# A nanobody against a Spirochaetota anti-sigma factor antagonist

An arginine projects from the middle of a helix on this target, an anti-sigma factor antagonist from Spirochaetota. Hydrophobic and other basic side chains surround it, and an acidic stretch lies alongside, completing the site that the nanobody faces. All structures and outcomes here are computed predictions, assessed at the interface, and none is measured.

Target sequence: MEEVMGLQTEKKGDIVIIYLQGRLDVHKSLEVEQDINEIIEKGEKNIIFNLKELSYLSSSGLRVFIATLRKLKEINGLLKIAEIQANVAKIFKIVEFDDIFEMYNTTEEALKSF

Starting nanobody: QVQLQESGGGLVQAGGSLRLSCAASGSSISLMLMGWYRQAPGKQRELVAHSAPSGRTTYADSVKGRFTISRDNAKNTVYLQMNSLKPEDTAVYYCNAHYYDVDLIKYDYWGQGTQVTVSS

Predicted structure:
Amino acid sequence: MEEVMGLQTEKKGDIVIIYLQGRLDVHKSLEVEQDINEIIEKGEKNIIFNLKELSYLSSSGLRVFIATLRKLKEINGLLKIAEIQANVAKIFKIVEFDDIFEMYNTTEEALKSF
Amino acid sequence: QVQLQESGGGLVQAGGSLRLSCAASGSSISLMLMGWYRQAPGKQRELVAHSAPSGRTTYADSVKGRFTISRDNAKNTVYLQMNSLKPEDTAVYYCNAHYYDVDLIKYDYWGQGTQVTVSS
Repeated sequence: MEEVMGLQTEKKGDIVIIYLQGRLDVHKSLEVEQDINEIIEKGEKNIIFNLKELSYLSSSGLRVFIATLRKLKEINGLLKIAEIQANVAKIFKIVEFDDIFEMYNTTEEALKSF
Repeated sequence: QVQLQESGGGLVQAGGSLRLSCAASGSSISLMLMGWYRQAPGKQRELVAHSAPSGRTTYADSVKGRFTISRDNAKNTVYLQMNSLKPEDTAVYYCNAHYYDVDLIKYDYWGQGTQVTVSS
């Protein structure tokens, strides 16, 4: 497991798994978005967000998901979501993110879907 | 500004088939939630089918197994294949597109509709 400016990551072939953990409040969301943008600028275009340890998501945190999806679309990349927990999944459903994003119960399923 | 143009409606006998098309212009549909709705005379507009950017599709119970929604992002077009048509499928069919921007503002667009009439 690797760390990029505070983000824990794992690379599997051409896919980068980014672990979003704890609380994505206003401060953390800005840092996380910057770190994700650096990963994409280095040429990574196939990304899994692993949400197993994500406990809280603000509106600024929701912005990270949409901004990353749009940025990857510009370079013909893909964003997939794995292991979302029930409380965050309820938030996703409210804003229809469960329709916008490809979501998988396990990271293995997400990896195989590429 | 997204514009949606439906086509493919018309008069068809019960048991027949029809394919509706919804051509979008002004923006790519690849990240939009696309749907078909219908409104029969004297009734409320109802969802027929949804195609999500994730690839997920959903259908109203009344059309499951008979209708298929599909999208072609390269042609910026959404389709509704309607098989085994019944007189109760008679309605104006509307294409809908919506999405959220990065500030979570919802943008919602509708076509002008295409008439489908199923005769017995």

Numbering runs sequentially along each chain and follows no antibody scheme. The target's arginine is Arg70, flanked by Arg63 and Lys73, and its acidic stretch holds Glu96, Asp98 and Asp99. The binder's CDR2 lies against the acidic stretch, while CDR1 and CDR3 reach both parts of the site.

## 1. Y99R

The binder's Tyr99, in CDR3, only grazes the target's Arg70. With arginine in its place, predicted affinity falls below that of the starting design.

The new side chain brings a positive charge close to Arg70, and the binder's Tyr100 loses its backbone hydrogen bond to that residue and its packing on Glu96. The binder's Leu104 gains contact with the target's Ser59. Repulsion probably contributes, though losing the tyrosine may carry its own cost.

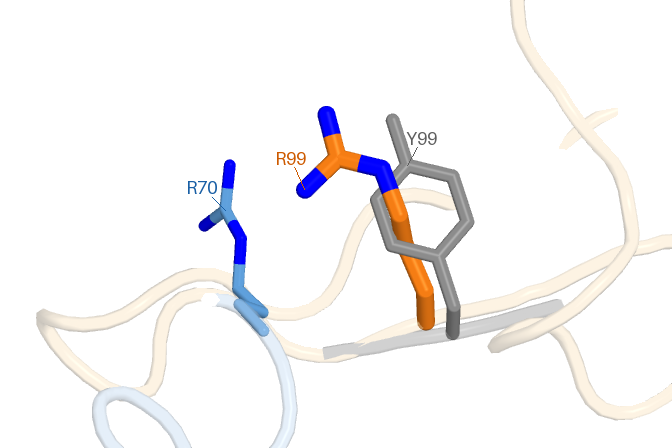
Y99R beside the target's Arg70, with the old side chain in gray, the new one in orange and the target in blue. Only one of the repeated predictions is pictured each time, with dashes for its possible hydrogen bonds; the text follows the consensus of the predictions, so the two can differ.

## 2. L31D

Leu31 of CDR1 rests against the target's Leu69, Arg70 and Lys73. Changing it to aspartate makes predicted affinity fall sharply.

The model finds no reliable placement for this variant. An acid might seem suited to basic neighbors, but arginine and lysine also have long hydrocarbon stems, which probably join Leu69 in making a nonpolar seat for the leucine.

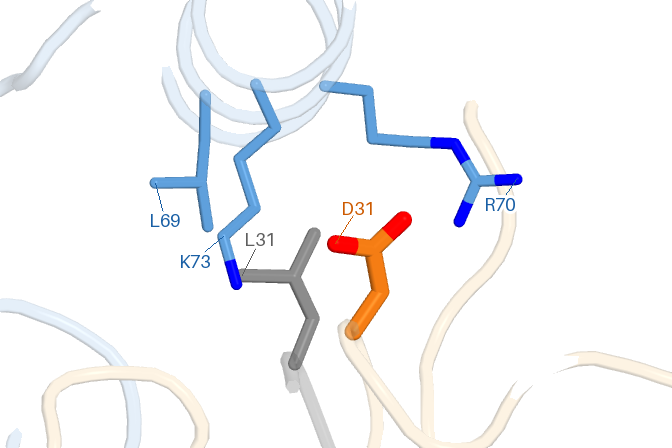
L31D with the target's Leu69, Arg70 and Lys73.

## 3. Y99L

Leucine now replaces the binder's Tyr99, with its glancing contact to Arg70. Predicted affinity decreases.

The pose is too uncertain to read. Since a neutral replacement also does harm, repulsion cannot be the whole story at this position, and the aromatic ring may help shape CDR3.

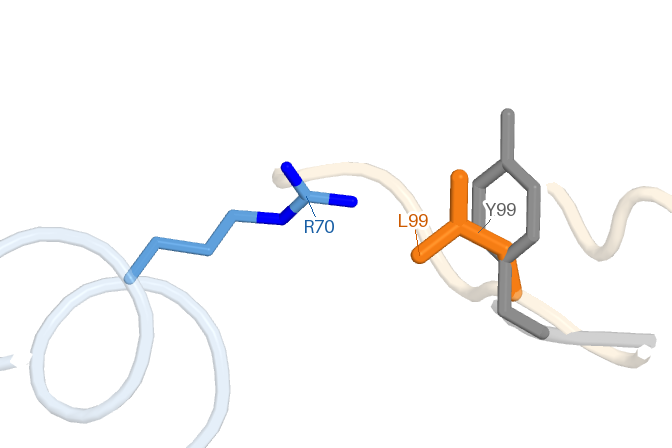
Y99L next to the target's Arg70.

## 4. L33N

This mutation puts asparagine at Leu33 of CDR1, which lies against the target's Asp99 and Ile100. It is expected to reduce affinity.

Asn33 merely brushes Glu96 and Asp99, and the salt bridge from the binder's Arg56 to Asp98 disappears, although Leu104 picks up the target's Ser59. A small amide appears to cover Ile100 less well than leucine does.

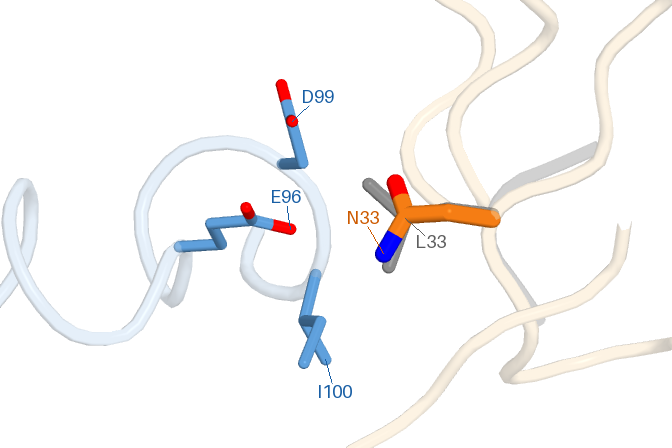
L33N with the target's Glu96, Asp99 and Ile100.

## 5. D103Y

In CDR3, Asp103 forms a salt bridge with the target's Arg63. With tyrosine there, predicted affinity is lower.

No dependable pose emerges, but tyrosine has no negative charge to offer the arginine, so losing the ion pair is the simplest explanation.

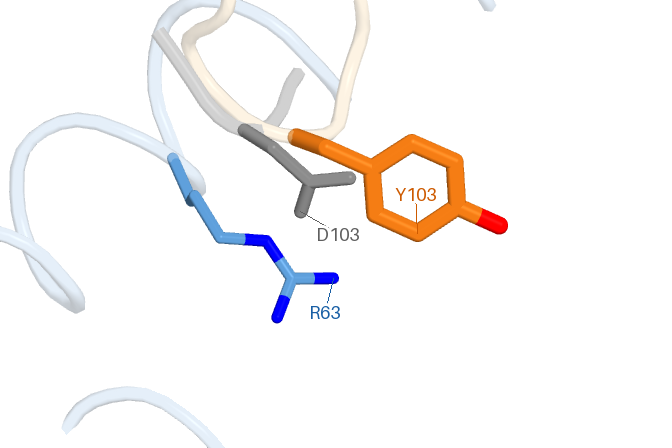
D103Y beside the target's Arg63.

## 6. A52L

Ala52 of CDR2 sets its methyl group against the target's Asp99. When it is enlarged to leucine, predicted affinity decreases steeply.

The variant's binding geometry is unresolved. There is probably too little room for leucine, which would push CDR2 away from the acidic stretch.

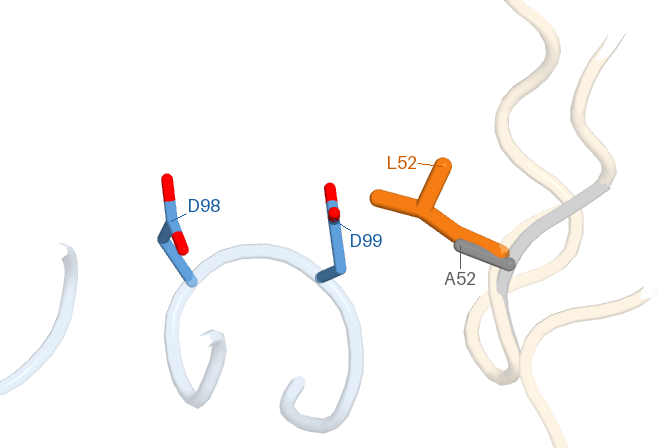
A52L laid onto the earlier design's pose, with the target's Asp98 and Asp99.

## 7. D101E

The binder's Asp101, in CDR3, is only just in reach of the target's Ile66 and Arg70. Lengthening it to glutamate is expected to reduce affinity.

Glu101 does form a salt bridge with Arg70, and neighboring CDR3 residues gain contacts with the target's Val95, Phe97 and Arg63. In CDR2, however, Ala52 loses its packing on Asp99, and Ser54 loses its hydrogen bonds to that residue's backbone. The binder seems to shift toward its CDR3 contacts, giving up more than it gains.

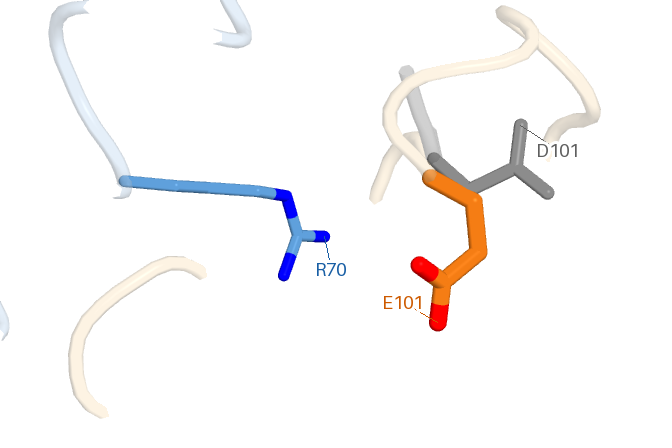
D101E near the target's Arg70.

## 8. Y100F

Tyr100 of CDR3 lies against the target's Glu96 and Ile100, hydrogen bonds to Glu96, and engages Arg70 through its own backbone. Phenylalanine removes only the hydroxyl, and predicted affinity falls.

The ring keeps its packing and adds Val95, and the backbone bond survives, but the bond to Glu96 is gone. Elsewhere, the binder's Ser54 loses its main-chain bond with Asp99, Arg56 parts from Asp98, and Val102 leaves Ile66. The hydroxyl probably helps hold the wider interface in register.

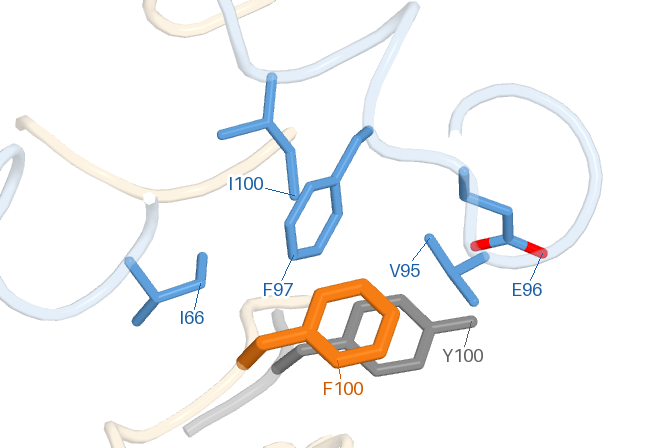
Y100F among the target's Ile66, Val95, Glu96, Phe97 and Ile100.

## 9. L31H

Histidine takes the place of the binder's Leu31 against Leu69, Arg70 and Lys73 of the target. Predicted affinity is much lower.

The prediction does not settle on a pose. Both an acid and a polar ring fare badly here, which suggests that the patch needs leucine's shape and nonpolar surface.

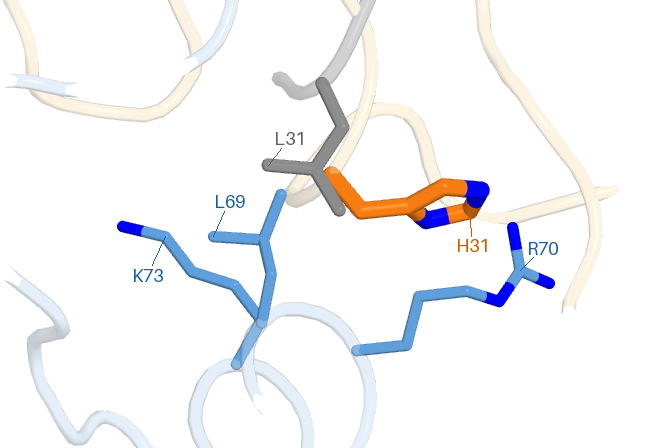
L31H with the target's Leu69, Arg70 and Lys73.

## 10. S30K

Ser30 of CDR1 hydrogen bonds to the target's Lys73. Mutating it to lysine is expected to reduce affinity greatly.

There is no trustworthy structure to inspect, but a long, positive side chain would plausibly forfeit the bond and repel Lys73. The starting sequence remains the best design so far.

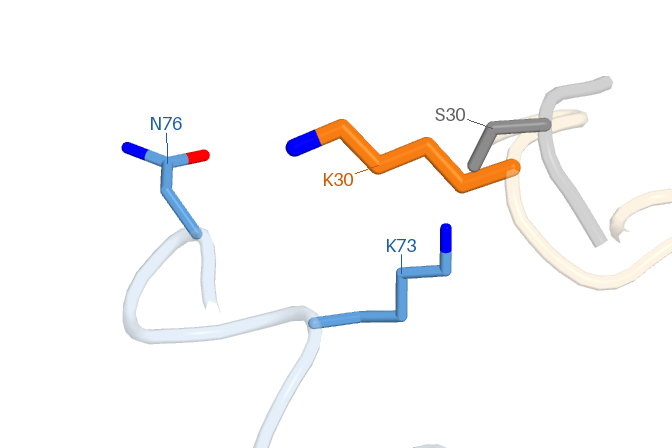
S30K near the target's Lys73 and Asn76.

## 11. S54N

Ser54 of CDR2 hydrogen bonds to the backbone of the target's Asp99 through both its side chain and its main chain. With asparagine there, predicted affinity rises.

Asn54 keeps the main-chain bond, while its side chain bonds to the target's backbone at Asp98, Asp99 and Phe101. It also nestles against Asp99 and Ile100. The amide reaches farther than a hydroxyl, which likely suits the backbone groups exposed where the helix gives way to a loop. This variant becomes the best design so far, and S54N is carried forward.

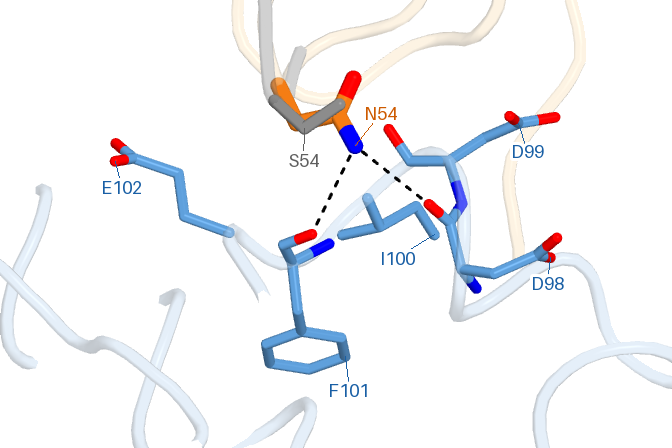
S54N with the target's Asp98, Asp99, Ile100, Phe101 and Glu102.

## 12. D103E

On the S54N background, glutamate replaces the binder's Asp103, the partner of the target's Arg63. Predicted affinity is essentially unchanged, and aspartate stays.

Glu103 makes the same salt bridge. Taken with D103Y, this suggests that charge matters more than length, perhaps because the flexible arginine can adjust to either acid.

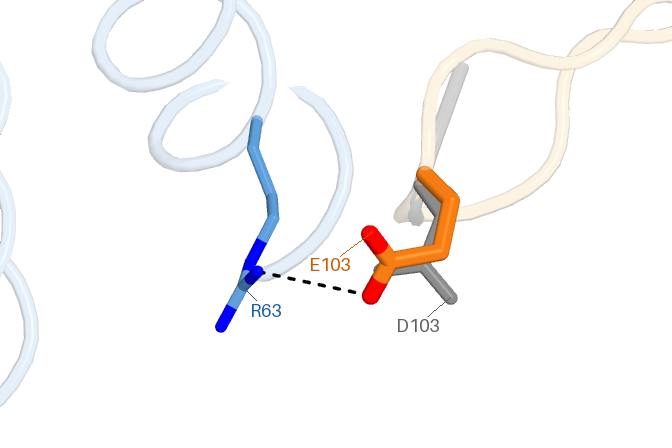
D103E beside the target's Arg63.

## 13. R56Y

In the best design so far, Arg56 of CDR2 pairs with the target's Asp99. On its mutation to tyrosine, predicted affinity falls a long way.

The model cannot place this variant with any certainty. Tyrosine removes a positive charge facing the acidic stretch, and an aromatic ring is probably a poor substitute for that attraction.

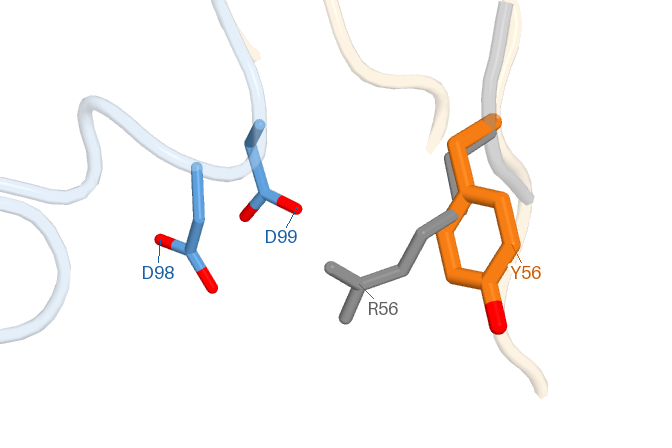
R56Y laid onto the earlier design's pose, with the target's Asp98 and Asp99.

## 14. I105T

Ile105 of CDR3 has no consistent contact with the target. Exchanging it for threonine leaves predicted affinity about the same, and the mutation is not kept.

Thr105 does not engage the target either, which presumably explains why the added polarity matters so little.

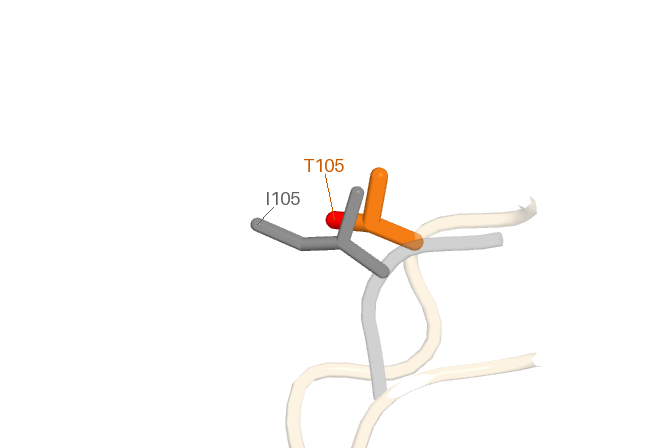
I105T, with the old binder laid onto the new pose and no target residue close enough to draw.

## 15. D108E

Farther along CDR3, Asp108 also lacks a lasting contact with the target. When it becomes glutamate, predicted affinity increases.

Glu108 likewise finds no steady partner, and the only contact change is that the binder's Tyr100 stops packing against the target's Val95. The contacts do not explain the gain. The best design so far now carries S54N/D108E.

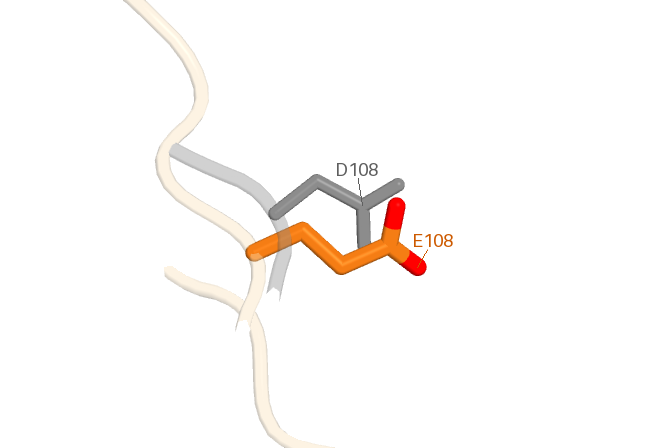
D108E, with no target residue near enough to be shown.

## 16. S30T

In the S54N/D108E design, the binder's Ser30 only skims the target's Lys73. With threonine there, predicted affinity holds roughly level, so serine stays.

Thr30 makes no persistent contact with the target. The interaction with Lys73 thus looks dispensable on this background, and the earlier penalty for lysine more likely came from its charge or length.

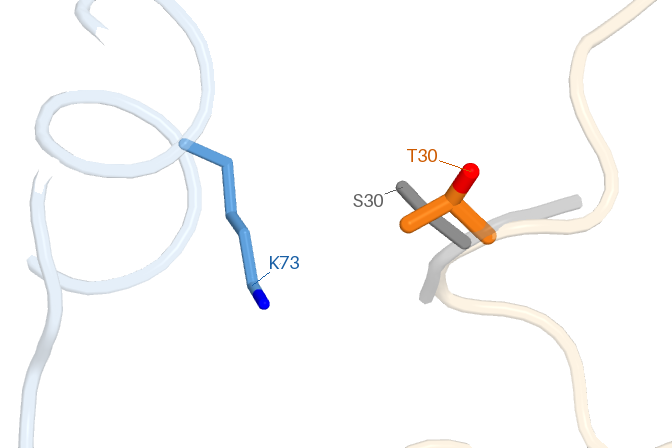
S30T near the target's Lys73.

## 17. H98R

His98 of CDR3 leans on the target's Glu96 and hydrogen bonds to it. Replacing it with arginine makes predicted affinity decrease sharply, and histidine is retained.

Arg98 forms a salt bridge with Glu96, but the binder's Tyr100 loses its hydrogen bond to that same residue, and Leu33 comes away from Asp99 and Ile100. New packing of Tyr100 on the target's Val95 and of Leu104 on Ser59 does not compensate. The longer arginine appears to claim Glu96 at the cost of displacing its neighbors.

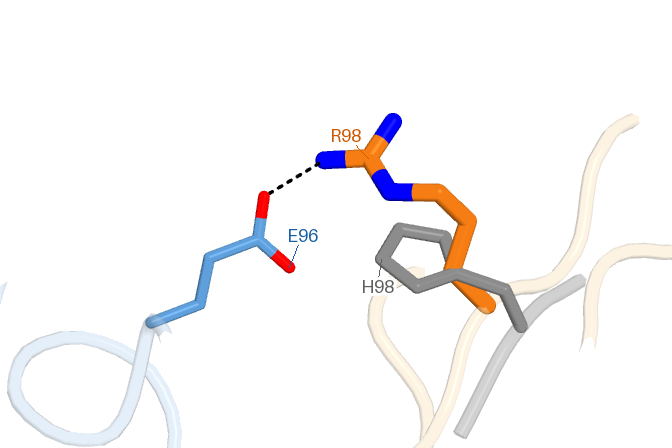
H98R beside the target's Glu96.

## The resulting design

The best design overall is S54N/D108E. Its predicted affinity is much higher than that of the starting nanobody, and its interface is modelled with confidence.

Final sequence: QVQLQESGGGLVQAGGSLRLSCAASGSSISLMLMGWYRQAPGKQRELVAHSAPNGRTTYADSVKGRFTISRDNAKNTVYLQMNSLKPEDTAVYYCNAHYYDVDLIKYEYWGQGTQVTVSS

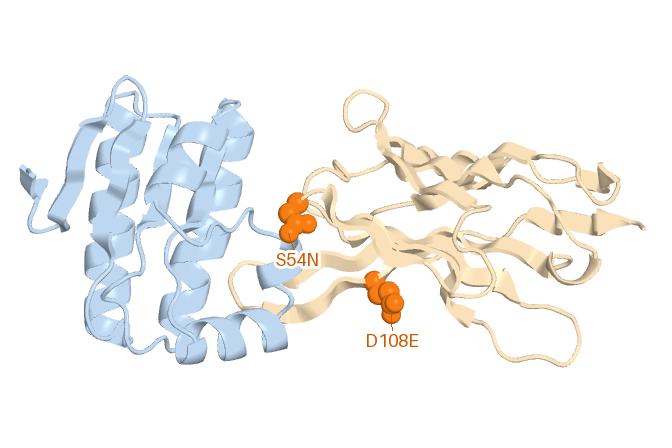
The whole final complex, with the target in pale blue, the binder in pale orange and the side chains changed by S54N/D108E as orange spheres.

## What this target wants from a binder

Along the basic helix, the predictions favor a leucine at binder position 31, against the target's Leu69 and Lys73, and an acid of either length at 103, opposite Arg63. Position 30 suits a small neutral residue, and position 99 does best with its tyrosine. The binder's Val102 and Leu104 cover nonpolar surface around the target's Ile66, Ala67, Leu62 and Phe97, though neither is tested by mutation.

Along the acidic stretch, they favor a close fit from the binder: leucine at 33 for packing, a small alanine at 52, asparagine at 54 for the exposed backbone, and arginine at 56 for Asp99. Histidine at 98 and tyrosine at 100 share the target's Glu96 through hydrogen bonds. Away from the interface, glutamate is preferred at 108 for reasons that remain unclear.

The predictions argue against polar replacements for the leucines at 31 and 33, bulk at 52, positive charge near the target's Arg70 or Lys73, and removal of the charges at 56 and 103. They also disfavor a new salt bridge that comes at the expense of existing hydrogen bonds and packing.